Q: A histidine on a loop of the target, small ribosomal subunit protein uS8c from Chloroparvula, has a cluster of minibinder side chains gathered around it.

The target reads: MAKQKSPRHRRAVTSDAVADMMAQIQNGLLARRHSISINRTRVTTQVANLLLREGFIEAIVSPAPTSNVFALVLKYKANGAPAITGLQRISHPGLRVYVGAKELPRVLDGMGLVLLSTPLGVLNNYQARSSGVGGEVLGCFW

The starting binder reads: MTAEEKKEALARYLRENGLADQVELVERIMQAAKAKGYSEQELQELMDEMMEFYQDYVEAERQ

How do the two fit together?

A: Every structure and effect on binding here comes from computation, not experiment. That histidine, His34, meets the binder's helix 3. Nearby, helices 2 and 3 cover the target's strand residues Val61 and Val73 and its loop residue Pro63.

Q: The first step edits the binder's glutamate 42 to aspartate, in helix 3, where it rests against target His34. Does that bring about stronger predicted binding?

A: Yes, stronger binding is predicted, and this becomes the current lead. Asp42 still touches His34, so the contacts don't explain the gain.

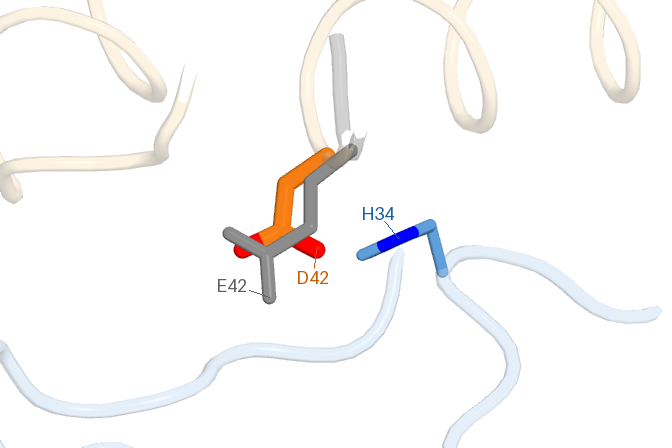
Glutamate 42 to aspartate beside target His34, with the old side chain gray, the new one orange and the target blue. Dashes in these pictures mark polar contacts in a single prediction; the text follows the consensus of the predictions, so the two can differ.

Q: Helix 3 also reaches target Pro63 and Ser67 through Tyr57. Might changing tyrosine 57 to arginine be expected to make binding poorer?

A: Yes, far poorer binding is expected, and the edit is dropped. No reliable bound arrangement emerges. A flexible, charged chain is probably a poor substitute for a ring lying against proline.

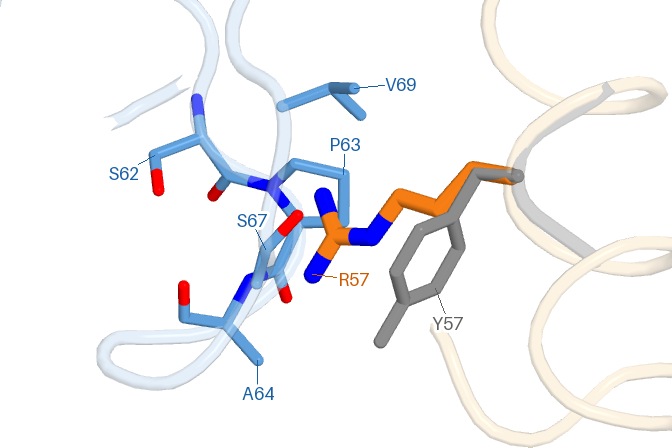
Tyrosine 57 to arginine, overlaid on the earlier pose, near target Pro63, Ser67 and Val69.

Q: In helix 2, Gln22 hydrogen-bonds to the target's Ser62 backbone and touches Pro63. Does glutamine 22 to methionine do anything to modelled binding?

A: Yes, it weakens it greatly in the prediction, so Gln22 stays. The variant cannot be placed with confidence. Methionine is similar in size but cannot replace the amide's hydrogen bond, which may be the reason.

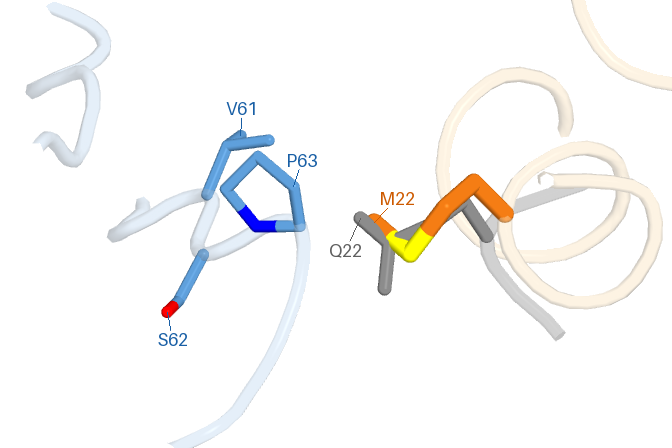
Glutamine 22 to methionine, with target Val61, Ser62 and Pro63.

Q: Tyr38, in the binder's loop, leans on target His34. Is tyrosine 38 to arginine predicted to bind more strongly than the current lead?

A: Yes, computed binding is stronger, and the edit is carried forward. Arg38 lies against target Tyr76 and hydrogen-bonds to the Lys77 backbone, while binder Met50 gains contact with target Val73. The benefit may come from reaching that loop or from the neighboring adjustment.

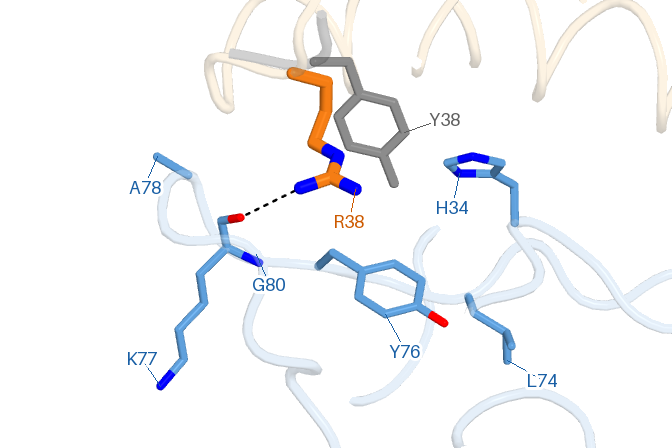
Tyrosine 38 to arginine, with target His34, Tyr76 and Lys77.

Q: Tyr54 of helix 3 covers target Val61 and Pro63. Might the tyrosine 54 to alanine variant be expected to bind more poorly?

A: Yes, it should bind much more poorly, and it is set aside. Its position on the target is uncertain, but a methyl group presumably leaves that nonpolar patch uncovered.

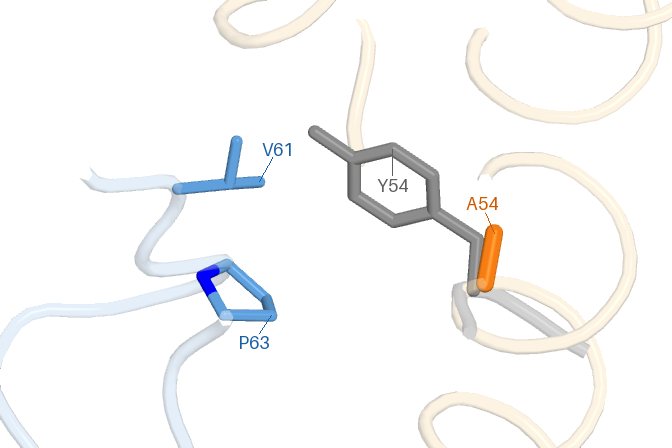
Tyrosine 54 to alanine, overlaid on the earlier pose, with target Val61 and Pro63.

Q: One step combines glutamine 22 to isoleucine with tyrosine 57 to phenylalanine. Both old residues touch target Pro63, and the glutamine bonds to Ser62. Does the pair affect predicted binding at all?

A: Yes, predicted binding falls sharply, and neither edit is kept. There is no trustworthy pose to inspect. Losing the amide would fit the methionine result, but the missing tyrosine hydroxyl could also matter.

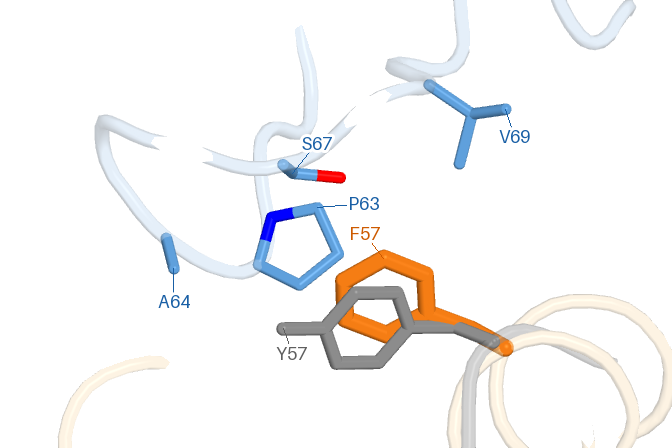
Tyrosine 57 to phenylalanine, overlaid on the earlier pose, near target Pro63, Ala64 and Ser67.

Q: Lys36 in helix 2 forms a salt bridge with target Glu58 and sits against the like-charged target Lys75. Does lysine 36 to tryptophan strengthen computed binding?

A: No, computed binding weakens, and the current lead stands. Trp36 spreads over target Lys75, Tyr76 and Lys77. Binder Leu19 picks up target Pro63, while binder Met50 loses target Val73. The added packing apparently fails to repay the loss of that contact and the salt bridge.

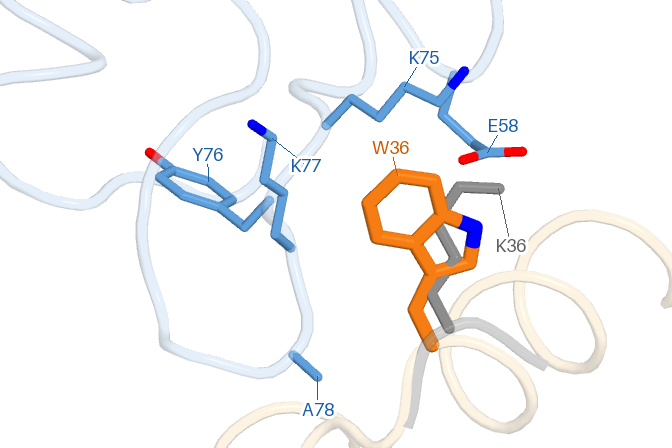
Lysine 36 to tryptophan, with target Glu58, Lys75, Tyr76 and Lys77.

Q: Glu49 of helix 3 lies against target Arg33 and His34. It forms a salt bridge with Arg33 and hydrogen-bonds to the backbone of His34 and Ser35 and to the Ser35 side chain. Should we expect poorer binding from glutamate 49 to tyrosine?

A: Yes, far poorer binding is expected, so Glu49 remains. No dependable complex appears, probably because a bulky neutral ring cannot reproduce the carboxylate's polar network.

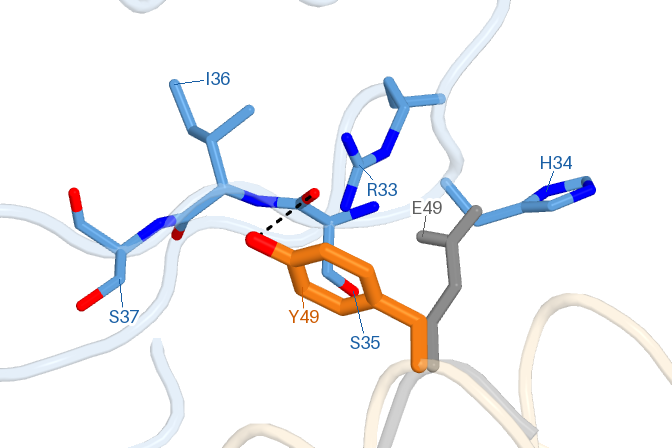
Glutamate 49 to tyrosine, with target Arg33, His34 and Ser35.

Q: Its neighbor Met50 contacts target Val73. Does methionine 50 to alanine make any predicted difference?

A: Yes, it greatly weakens modelled binding and is discarded. Ala50 makes no lasting target contact, and binder Ile29, Ala32 and Lys36 lose their packing against target Val73, Glu58 and Lys75, respectively. Bulk here seems to help seat helix 2 as well.

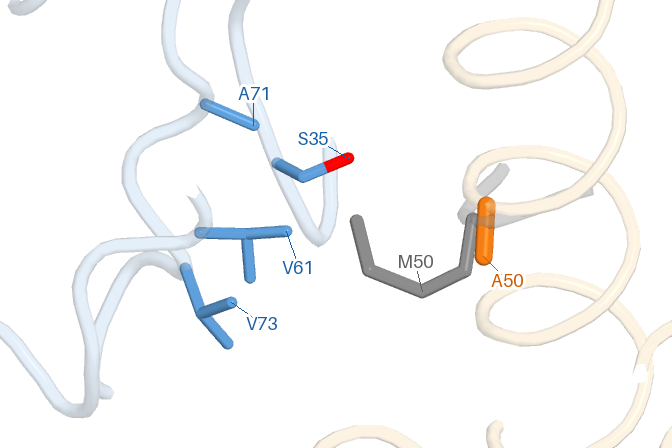
Methionine 50 to alanine, with target Val61, Ala71 and Val73.

Q: Returning to the binder glutamate paired with target Arg33, does glutamate 49 to arginine bring stronger predicted binding?

A: No, binding is predicted to be much weaker, and the edit is left behind. The pose is unresolved. A positive charge would likely repel Arg33, and, as with tyrosine, the carboxylate's bonds are forfeited.

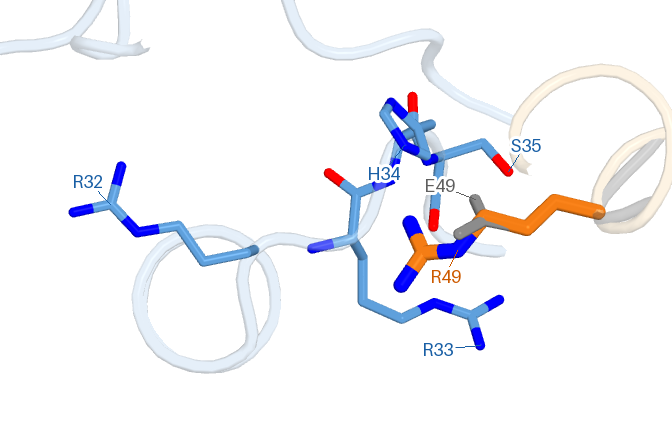
Glutamate 49 to arginine, overlaid on the earlier pose, near target Arg32, Arg33, His34 and Ser35.

Q: Take lysine 36 to arginine together with methionine 50 to leucine. The lysine meets target Glu58 and Lys75, the methionine target Val73. Might this variant be expected to bind more poorly?

A: No; it should bind better, and it becomes the current lead. Arg36 keeps the salt bridge, stays against Lys75 and adds a backbone-to-backbone hydrogen bond with target Ala78. Leu50 only grazes target Val61 and Val73. Preserving charge and bulk while adding a bond may help, but neither edit can be credited alone.

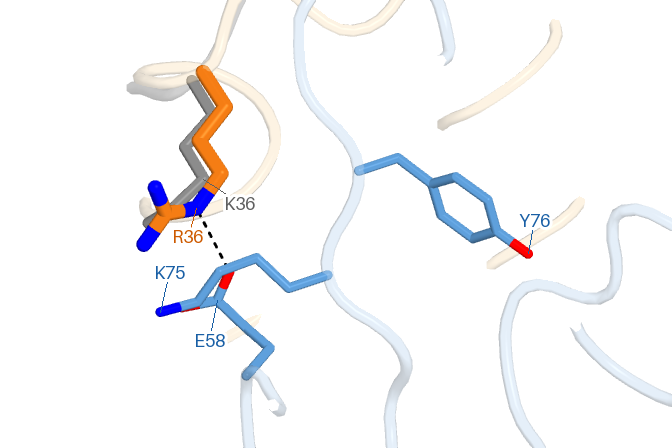
Lysine 36 to arginine, with target Glu58, Lys75 and Tyr76.

Q: Binder Arg38 now rests on target Tyr76. Does reverting arginine 38 to tyrosine do anything to computed binding?

A: Not really, it's neutral in the prediction, so Arg38 stays. Tyr38 touches target His34 and Tyr76, and both it and binder Arg36 hydrogen-bond to the Tyr76 backbone. Those bonds may explain why tyrosine now matches arginine: a residue's value can depend on its neighbors.

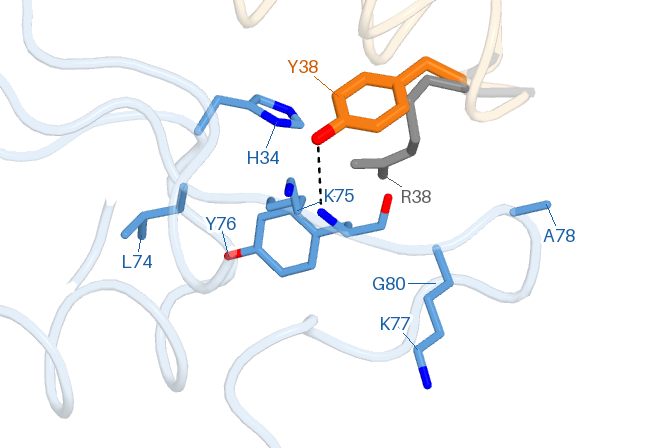
Arginine 38 to tyrosine, with target His34, Tyr76 and Lys77.

Q: At the binder ring covering target Val61 and Pro63, does tyrosine 54 to arginine give stronger modelled binding?

A: No, modelled binding is far weaker, and Tyr54 is retained. No convincing placement is found. Taken with alanine, this suggests the patch needs a broad nonpolar face, which length alone cannot supply.

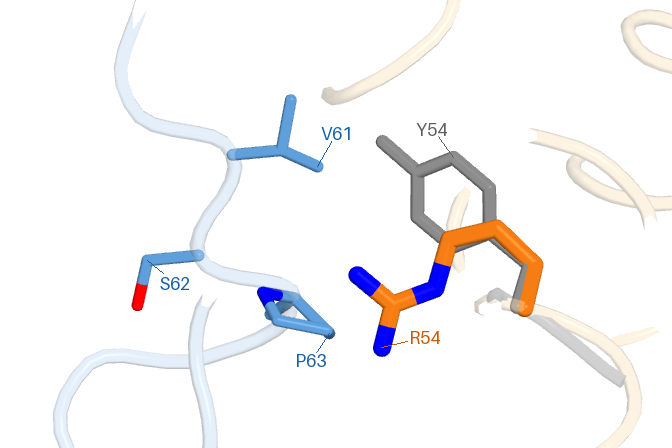
Tyrosine 54 to arginine, overlaid on the earlier pose, with target Val61, Ser62 and Pro63.

Q: Leu25 in helix 2 sits on target Val61. Would leucine 25 to methionine be expected to bind less well?

A: No; binding should be similar, and the current lead is unchanged. Met25 brushes target Ala59, Ile60 and Val61, so another nonpolar chain of similar size seems acceptable.

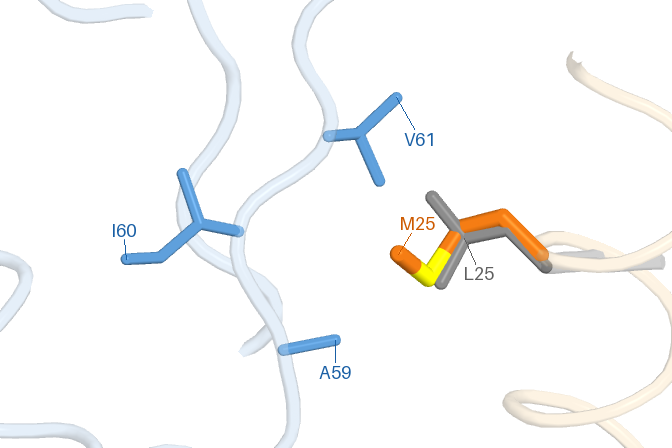
Leucine 25 to methionine, with target Ala59, Ile60 and Val61.

Q: Arg28 in helix 2 has no persistent target contact, while Glu45 in helix 3 hydrogen-bonds to target His34. Do arginine 28 to tyrosine and glutamate 45 to histidine together alter predicted binding?

A: Not really, the pair is computed to be neutral and isn't adopted. Tyr28 skims target Glu58, and His45 only lightly meets His34. The hydrogen bond may be dispensable, unless the edits offset each other.

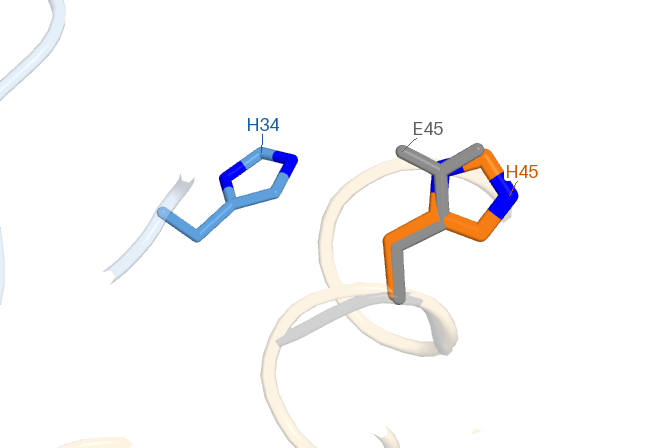
Glutamate 45 to histidine, beside target His34.

Q: Binder Arg38 touches target Tyr76, and binder Asp42 touches target His34. Does arginine 38 to tryptophan, with aspartate 42 to glutamate, bring stronger predicted binding?

A: No, predicted binding drops steeply, and both edits are rejected. Trp38 lies against His34 instead of Tyr76, and Glu42 touches His34 too. Crowding there is plausible, and glutamate is the less favored residue in the first step, but the effects can't be separated.

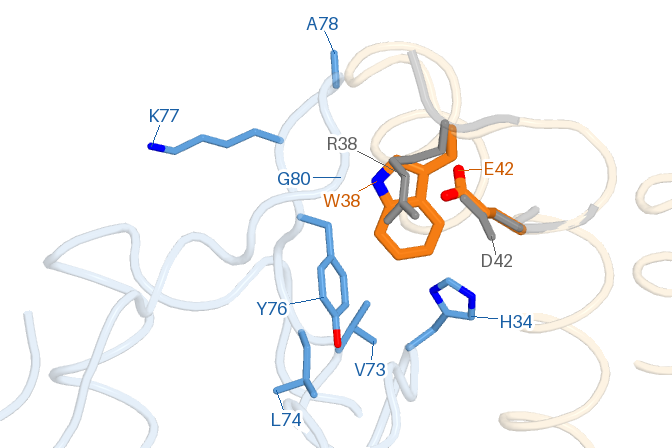
Arginine 38 to tryptophan and aspartate 42 to glutamate, with target His34 and Tyr76.

Q: Gly37 in the binder's loop just reaches target Ala78. Might glycine 37 to alanine be expected to weaken binding?

A: No; binding should be about the same, and Gly37 stays. Ala37 makes the same faint contact, so the methyl group appears to add little.

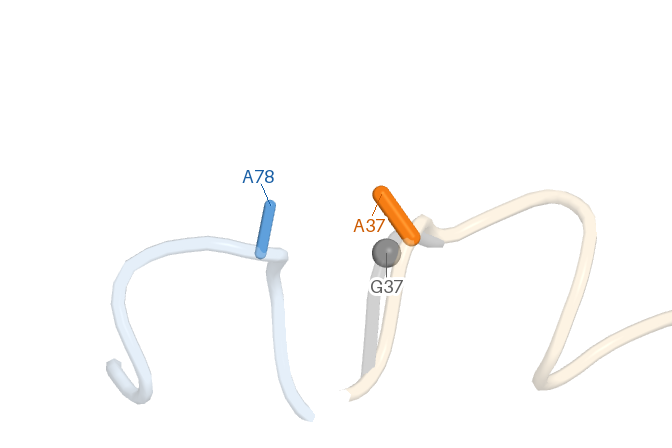
Glycine 37 to alanine, beside target Ala78.

Q: Which design comes out best overall?

A: The one carrying glutamate 42 to aspartate, tyrosine 38 to arginine, lysine 36 to arginine and methionine 50 to leucine. It is predicted to bind far better than the start, with a confidently modelled interface.

Its sequence is: MTAEEKKEALARYLRENGLADQVELVERIMQAAKARGRSEQDLQELMDELMEFYQDYVEAERQ

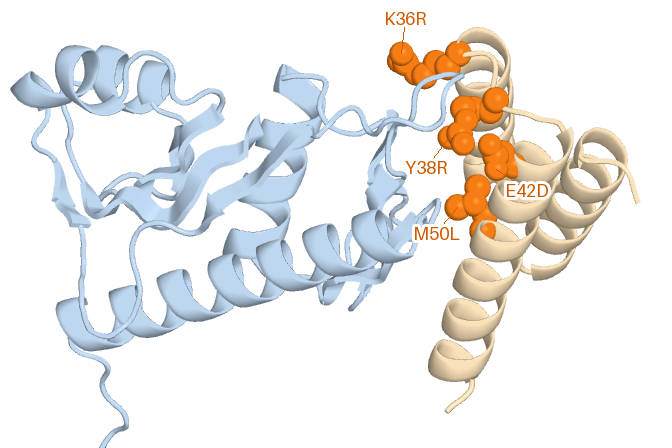
The whole final complex, with the target pale blue, the binder pale orange and side chains that differ from the start as orange spheres.

Q: So what does this target want from a binder?

A: The predictions favor nonpolar cover flanked by polar anchors. Binder Tyr54 and Tyr57 lay rings over the target's Val61 and Pro63 patch, alongside Phe53, whose broad contact no edit tests. Leucine or methionine suits binder positions 25 and 50.

The favored anchors are binder Glu49 against target Arg33, His34 and Ser35, binder Gln22 at the target's Ser62 backbone, and a positive residue at binder position 36 facing target Glu58. Aspartate is preferred at position 42, and arginine at 38, though tyrosine matches it once Arg36 and Leu50 are present.

The predictions argue against alanine at binder positions 50 or 54, arginine at 54 or 57, tryptophan at 36, Trp38 combined with Glu42, and giving up the polar groups of Gln22 or Glu49.